The target was the protein HicA. The binding site ran across strands of its β-sheet, the loops around them and part of a helix, and the binder was a 122-residue nanobody.

Target sequence: MTVFKSRKVVSSLKRKGFVEEPRDHMTYTLCDEDGKLTTIWTKVSHNGQDINKYLIKQMSNQTRLSKEDFEDLINCPLSKEMYYKKLRDKGLL

Starting nanobody: QVQLVESGGGSAQPGGSLRLSCAVSGSIANAYFIGWFRQAPGKQRELVARIFVSSGSTNYADSVKGRFTISRDNGWNTVYLQSNSLKPEDSAVYYCNVGRQDPETGFNYDYWGQGTQVTVSS

Co-folded model of the target and the binder:
């Protein structure tokens, strides 16, 4: 059963094109290839809670990925460039 | 359901000002932010400004910082974008947006108005 440390998820999101916005939750909004903030966003709680299977599913929906592709985004096989390509193929970029 | 109706767009000279309004009807329960995006021809929609509903904190695109101000009334019935020091690069259709998150599924819902055109002459 996959569980991620919050720090791993946060660092991966930032490497994969998301910009951190520290509000009530840590909000991560995807930046496009021109440096502009898009409509794609997710959030992580401030308390450092582990990202369990339920939260993985929620975050996969929010990032417009399957659960498996989201896990690959976090674990590194899905690169930033591959992620952008998937979004462009869906008309989201 | 939320419905959003923009108004206040139009033509401006460089350096001019426009005040955009977004009339919000329906419930904003579970809204995470309310704000403004814009889209120029051939470009993707980009964030201009948004207010995070629970905290009242605001966020601005770098291109508009110091020139644009987002605000709202106490009841969230209207959200405003005061657009000062307008530049030709600000020409776009401006869309009011509500970002909601389904508390059960975690799915993000974006609600959009019809858009209002802002044209800044060169």
């Amino acid at each position: 059963m996959t569980v991620f440390k919050s720090r791993k998820v946060v660092s991966s999101l930032k490497r994969k094109g998301f910009v951190e916005e520290p509000r009530d939750h840590m909000t991560y909004t995807l930046c496009d290839e021109d440096g502009k903030l898009t409509t794609i966003w997710t959030k992580v709680s401030h308390n450092g809670q582990d990202i369990n299977k339920y939260l993985i599913k929620q975050m996969s929906n929010q990032t417009r990925l399957s659960k498996e592709d989201f896990e690959d985004l976090i674990n590194c096989p899905l690169s930033k460039e591959m992620y952008y390509k998937k979004l462009r193929d869906k008309g989201l970029l | 359901q939320v419905q959003l109706v923009e108004s206040g767009g139009g033509s401006a000279q460089p350096g001019g000002s426009l005040r955009l309004s977004c009339a919000v009807s329906g419930s904003i329960a579970n809204a995470y932010f309310i704000g403004w995006f814009r889209q120029a021809p051939g470009k993707q929609r980009e964030l201009v400004a948004r207010i995070f509903v629970s905290s009242g904190s605001t966020n601005y695109a770098d291109s508009v910082k110091g020139r644009f101000t987002i605000s709202r009334d106490n009841g969230w019935n209207t959200v405003y974008l005061q657009s000062n020091s307008l530049k030709p690069e600000d020409s776009a259709v401006y869309y009011c947006n509500v970002g909601r998150q389904d508390p059960e599924t975690g799915f993000n819902y974006d609600y959009w108005g019809q858009g209002t055109q802002v044209t800044v002459s060169s």

The site included the target's strand residues T27, T29, W41 and K43, its charged E21–D24 loop, and Q58, N61 and Q62 on the helix. Every structure and binding outcome here came from computation, not experiment. Each round made swaps in the best nanobody so far, called the reference. Residues are numbered sequentially along each chain, not by an antibody scheme.

The first round tried N59->T in CDR2, where the asparagine hydrogen-bonded to the target's E21. The swap was predicted to stabilize the complex and became the reference. Threonine kept the hydrogen bond and also packed against E21, so its branched side chain probably offered a closer fit without sacrificing polarity.

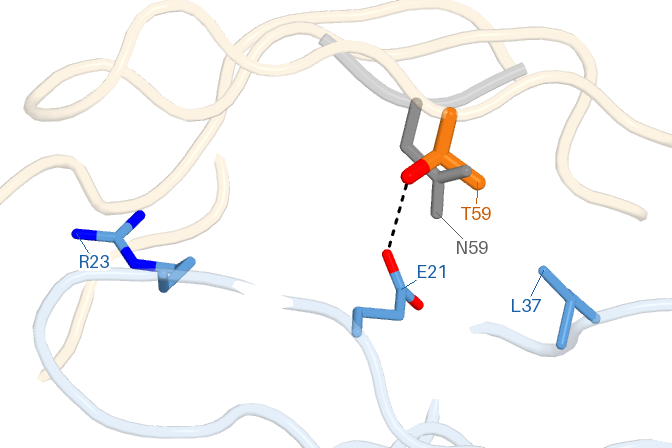
N59->T beside target E21, R23 and L37, with the old side chain gray, the new one orange and target residues blue. Throughout, dashed lines are the polar contacts of just the one model drawn; a bond that most other predictions lack is treated as absent in the text.

Next came Q101->F in CDR3, replacing a hydrogen-bond partner of the target's K43. It scored far below the reference and was dropped. No reliable binding pose emerged, perhaps because a bulky ring with no hydrogen-bonding group suited the lysine poorly.

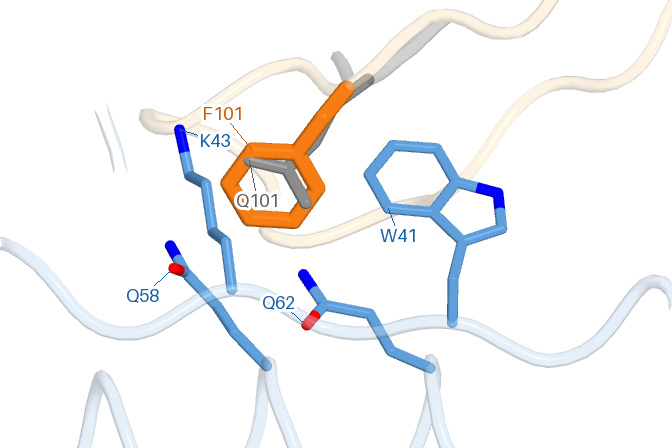
Q101->F overlaid on the reference pose, with target W41, K43, Q58 and Q62.

Round 3 made N108->I in CDR3. The asparagine hydrogen-bonded to the backbone of target W41 and packed against W41 and Q62. The swap was computed to be highly unfavorable and was discarded. The model could not place this variant with confidence, plausibly because isoleucine's side chain cannot make that hydrogen bond.

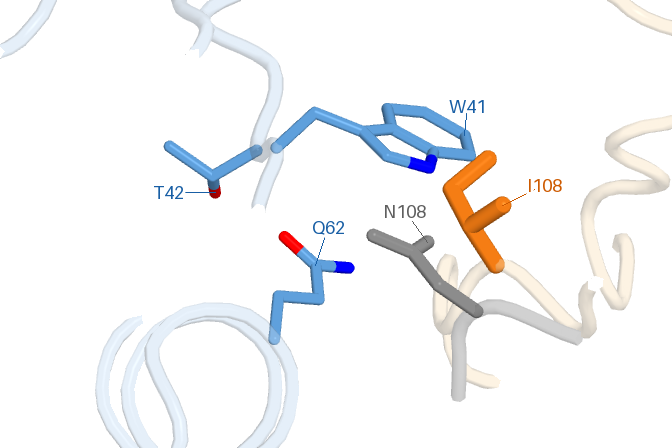
N108->I overlaid on the reference pose, with target W41, T42 and Q62.

G99->A added a methyl group at a CDR3 position that had no consistent contact with the target. This variant scored above the reference and replaced it. Alanine just grazed the target's W41, and may have filled a small gap or restrained the flexible base of the loop.

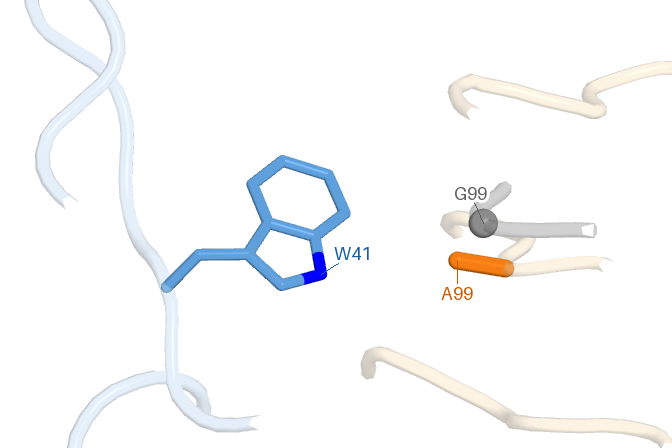
G99->A next to target W41.

In round 5, E104->M changed a CDR3 glutamate that only brushed the target's Q58. The effect was computed to be about neutral, and E104 stayed. Methionine brushed Q58 just as lightly, while the binder's F52 lost its packing on target E21. Position 104 seemed too peripheral for this change to matter.

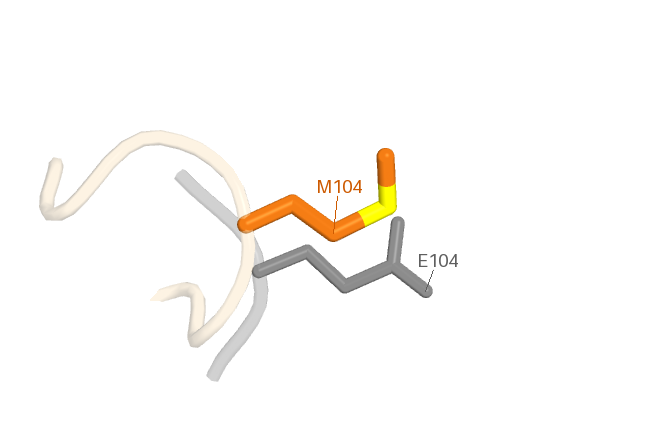
E104->M, with no target residue near enough to be drawn.

F52->N removed a CDR2 ring that lay against the target's E21, R23 and T27. The swap was computed to be favorable and was carried forward. Asparagine hydrogen-bonded to target D24, while the binder's S54 lost its own bond to that residue. Binder F33 gained packing on target T27, and binder N108 a backbone hydrogen bond to target R64. A small polar group probably suited this charged loop better than a ring.

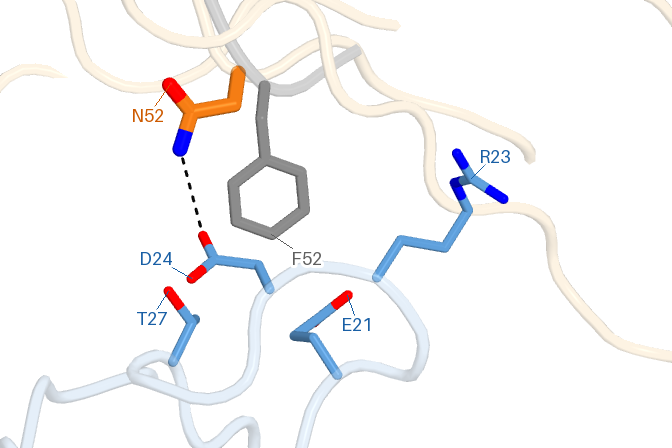
F52->N among target E21, R23, D24 and T27.

Round 7 tried A99->L, enlarging the alanine that grazed target W41. A large destabilization of the complex was predicted, so alanine remained. The variant had no dependable pose, which suggested too little room for leucine beside the tryptophan.

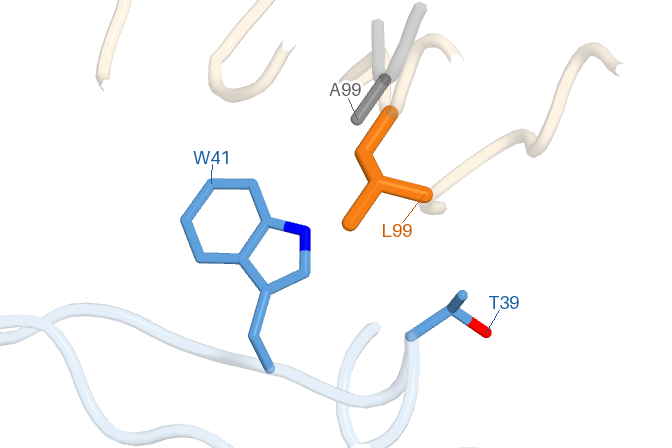
A99->L with target T39 and W41.

In CDR1, Y32->Q replaced a tyrosine packed against the target's W41 and K43. It scored above the reference and was adopted. Glutamine still packed on W41 and hydrogen-bonded to both D24 and K43, probably because its amide can donate to an acid and accept from a lysine.

Other contacts shifted too. Binder F33 and S55 gained packing on target E21 and R23 respectively, and binder S57 bonded to the backbone of target P22. Binder F37 lost its packing on target T38, and binder L47 and T59 lost hydrogen bonds to target L37 and E21.

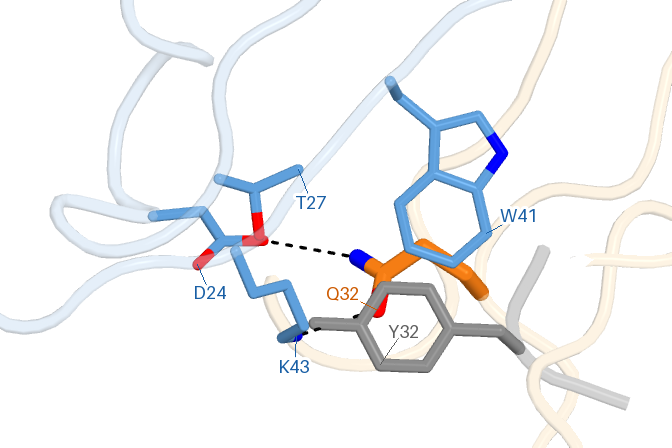
Y32->Q with target D24, T27, W41 and K43.

Round 9 made S57->R in CDR2, where serine hydrogen-bonded to the target's R23 and the backbone of P22. The swap was predicted to destabilize the complex and was not kept. Arginine packed against both residues but made neither bond, and it brought a positive charge close to R23. Lost bonds and repulsion probably both contributed.

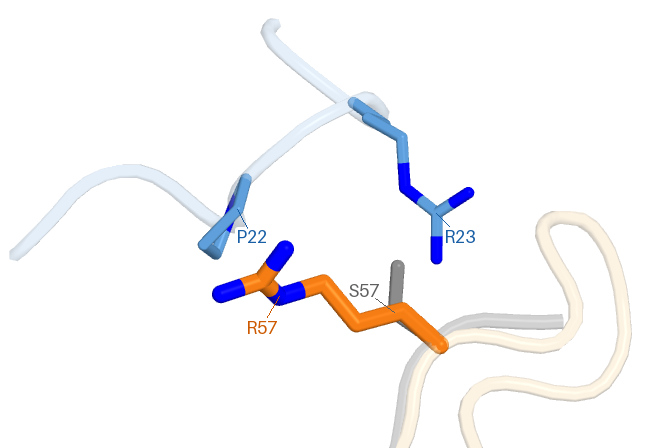
S57->R beside target P22 and R23.

Round 10 combined T58->N in CDR2 with R100->L in CDR3. The threonine had no persistent target contact, and the arginine only skimmed target W41. Together the swaps were computed to be favorable, and both entered the reference. N58 likewise made no lasting contact, L100 skimmed W41, and binder E104 lost a backbone hydrogen bond to target Y54. These contacts did not explain the gain, and neither swap could be credited alone.

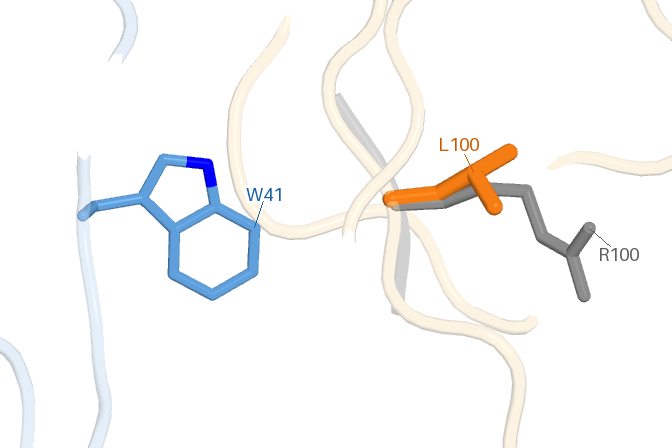
R100->L near target W41.

R50->N shortened a CDR2 residue that formed a salt bridge with the target's E21 and a hydrogen bond with T29. The variant scored far below the reference and was set aside. Its position on the target was left unresolved. Asparagine lacks arginine's charge and reach, so it probably could not maintain those links.

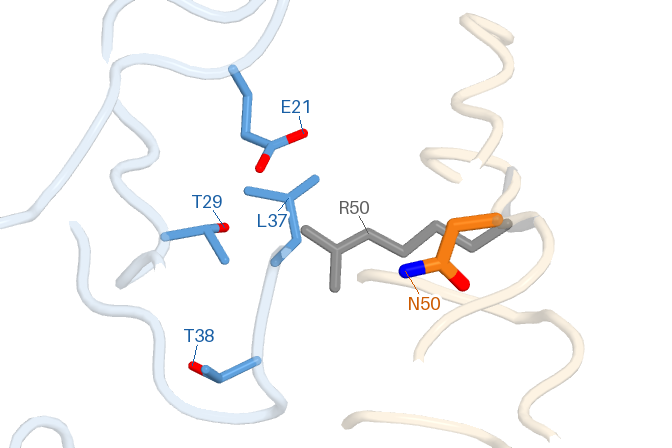
R50->N overlaid on the reference pose, with target E21, T29, L37 and T38.

Round 12 paired N52->K with L100->M. The asparagine hydrogen-bonded to target D24, and the leucine lightly touched target W41. The pair was predicted to destabilize the complex greatly, and neither swap was kept. Lysine formed a salt bridge with D24 but sat near the target's positive K43, while methionine made no stable contact. Binder Q32 and S54 lost their bonds to D24, although the framework gained contacts along target K36–T38. Lysine may have disrupted the polar network, but its effect could not be separated from methionine's.

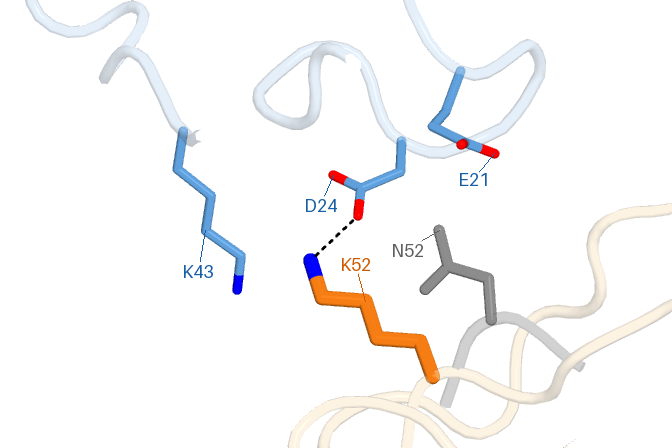
N52->K with target E21, D24 and K43.

S57->L came next, at the serine bonded to the backbone of target P22. It was computed to be strongly unfavorable, leaving the reference unchanged. Leucine packed on target E21 instead. Despite some new contacts nearby, binder Q32 lost its bond to target D24, and framework Q44 its bond to the backbone of target L93. As with arginine, a larger side chain seemed a poor substitute for serine's hydrogen bond.

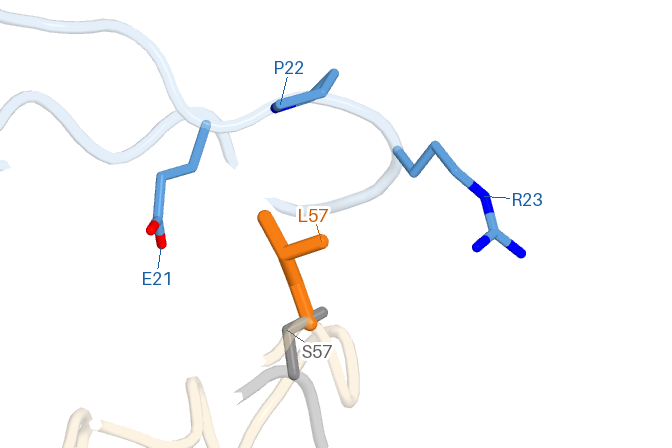
S57->L beside target E21, P22 and R23.

Round 14 tried N108->I on the updated reference. Here the asparagine bonded to the backbone of target W41, packed on W41 and Q62, and used its own backbone to bond to target N61. The variant scored far below the reference and was rejected. Isoleucine retained the packing but neither hydrogen bond, and binder Q44, S55 and S57 lost contacts as well. Together with round 3, this suggested that packing alone was insufficient here.

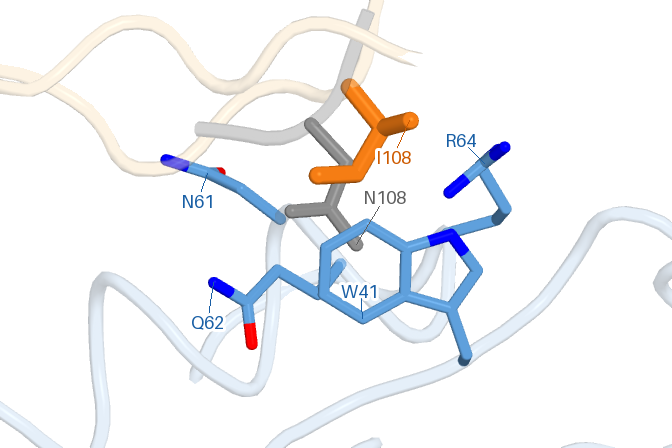
N108->I with target W41, N61, Q62 and R64.

N52->F restored the starting residue in place of the asparagine bonded to target D24. This was predicted to destabilize the complex substantially, so N52 stayed. The ring rested against D24 without a hydrogen bond. Binder Q32 also lost its bond to D24, and binder F33 and S55 lost packing on the same loop. The result agreed with round 6 in suggesting that this spot preferred a compact polar group.

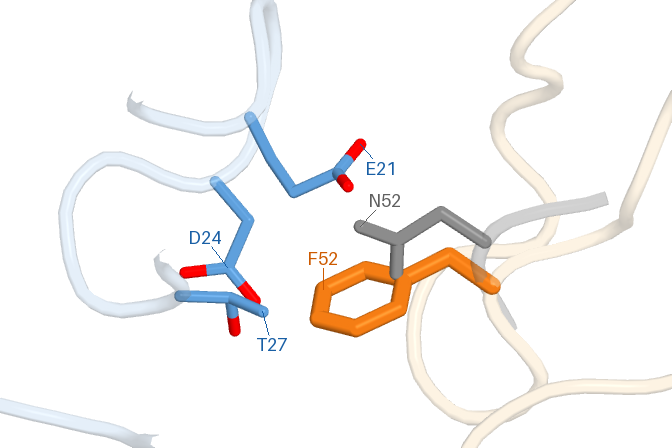
N52->F with target E21, D24 and T27.

In round 16, S55->E altered a CDR2 serine packed against the target's R23. The swap was computed to be unfavorable and was not retained. Glutamate packed on R23 and D24 but formed no salt bridge, and its charge lay close to the acidic D24. Binder S54 and S57 lost their hydrogen bonds to the target loop, possibly because of that repulsion.

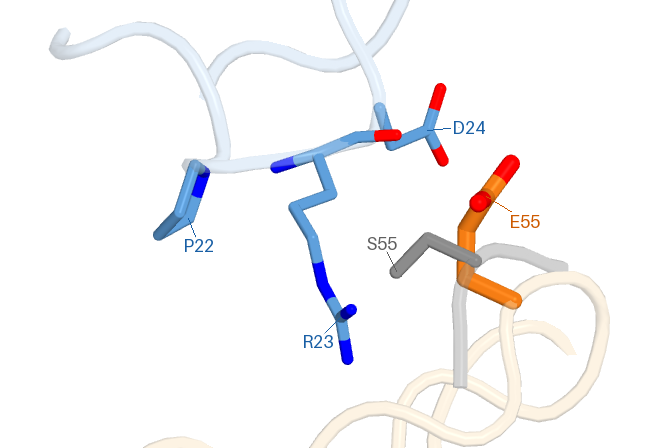
S55->E beside target P22, R23 and D24.

Round 17 made A99->V, where alanine by now packed against target W41. It scored far below the reference, and alanine was kept. Valine touched both T39 and W41 of the target, and binder R50, N108 and D110 gained hydrogen bonds. However, binder Q44 and N108 lost bonds to target L93 and N61 respectively. Given the leucine result, the extra bulk probably disturbed the fit.

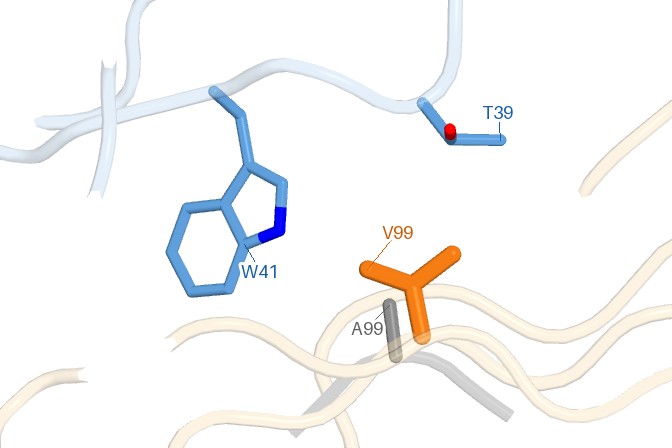
A99->V with target T39 and W41.

The best design overall came from round 10 and carried Y32->Q, F52->N, T58->N, N59->T, G99->A and R100->L. It scored far above the starting nanobody, and its interface was predicted with confidence.

Final nanobody: QVQLVESGGGSAQPGGSLRLSCAVSGSIANAQFIGWFRQAPGKQRELVARINVSSGSNTYADSVKGRFTISRDNGWNTVYLQSNSLKPEDSAVYYCNVALQDPETGFNYDYWGQGTQVTVSS

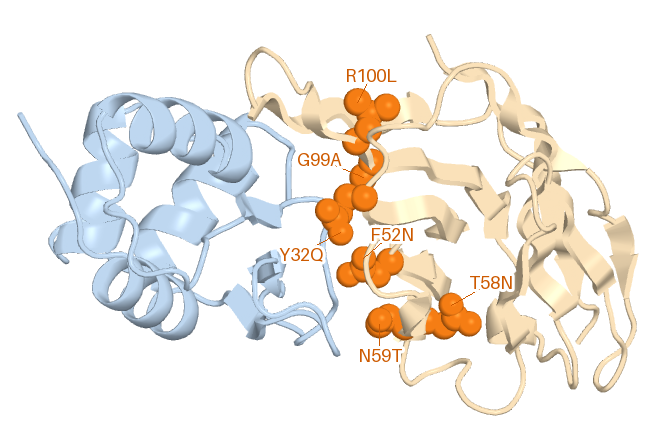
The final complex, with the target pale blue, the binder pale orange and side chains that differ from the start as orange spheres.

The predictions favored a binder that surrounded the target's W41 with closely fitting side chains: glutamine at 32, alanine at 99 and asparagine at 108, which also bonded to the target backbone. At the charged E21–D24 loop, they favored arginine at 50 to pair with E21 and small polar residues at 52, 55, 57 and 59. Glutamine was also preferred to phenylalanine at 101. Binder F33 packed on W41, and framework residues 37, 44, 46, 47 and 112 extended the modelled interface to target K36, L37, T39 and L93, but none of these was tested.

The predictions argued against side chains larger than alanine at 99, against shortening R50, and against replacing hydrogen-bonding residues with hydrophobic ones at 52, 57, 101 or 108. They also disfavored added charges on the binder near the target's R23, D24 and K43, where opposite charges lay so close together that approaching one could mean being repelled by another.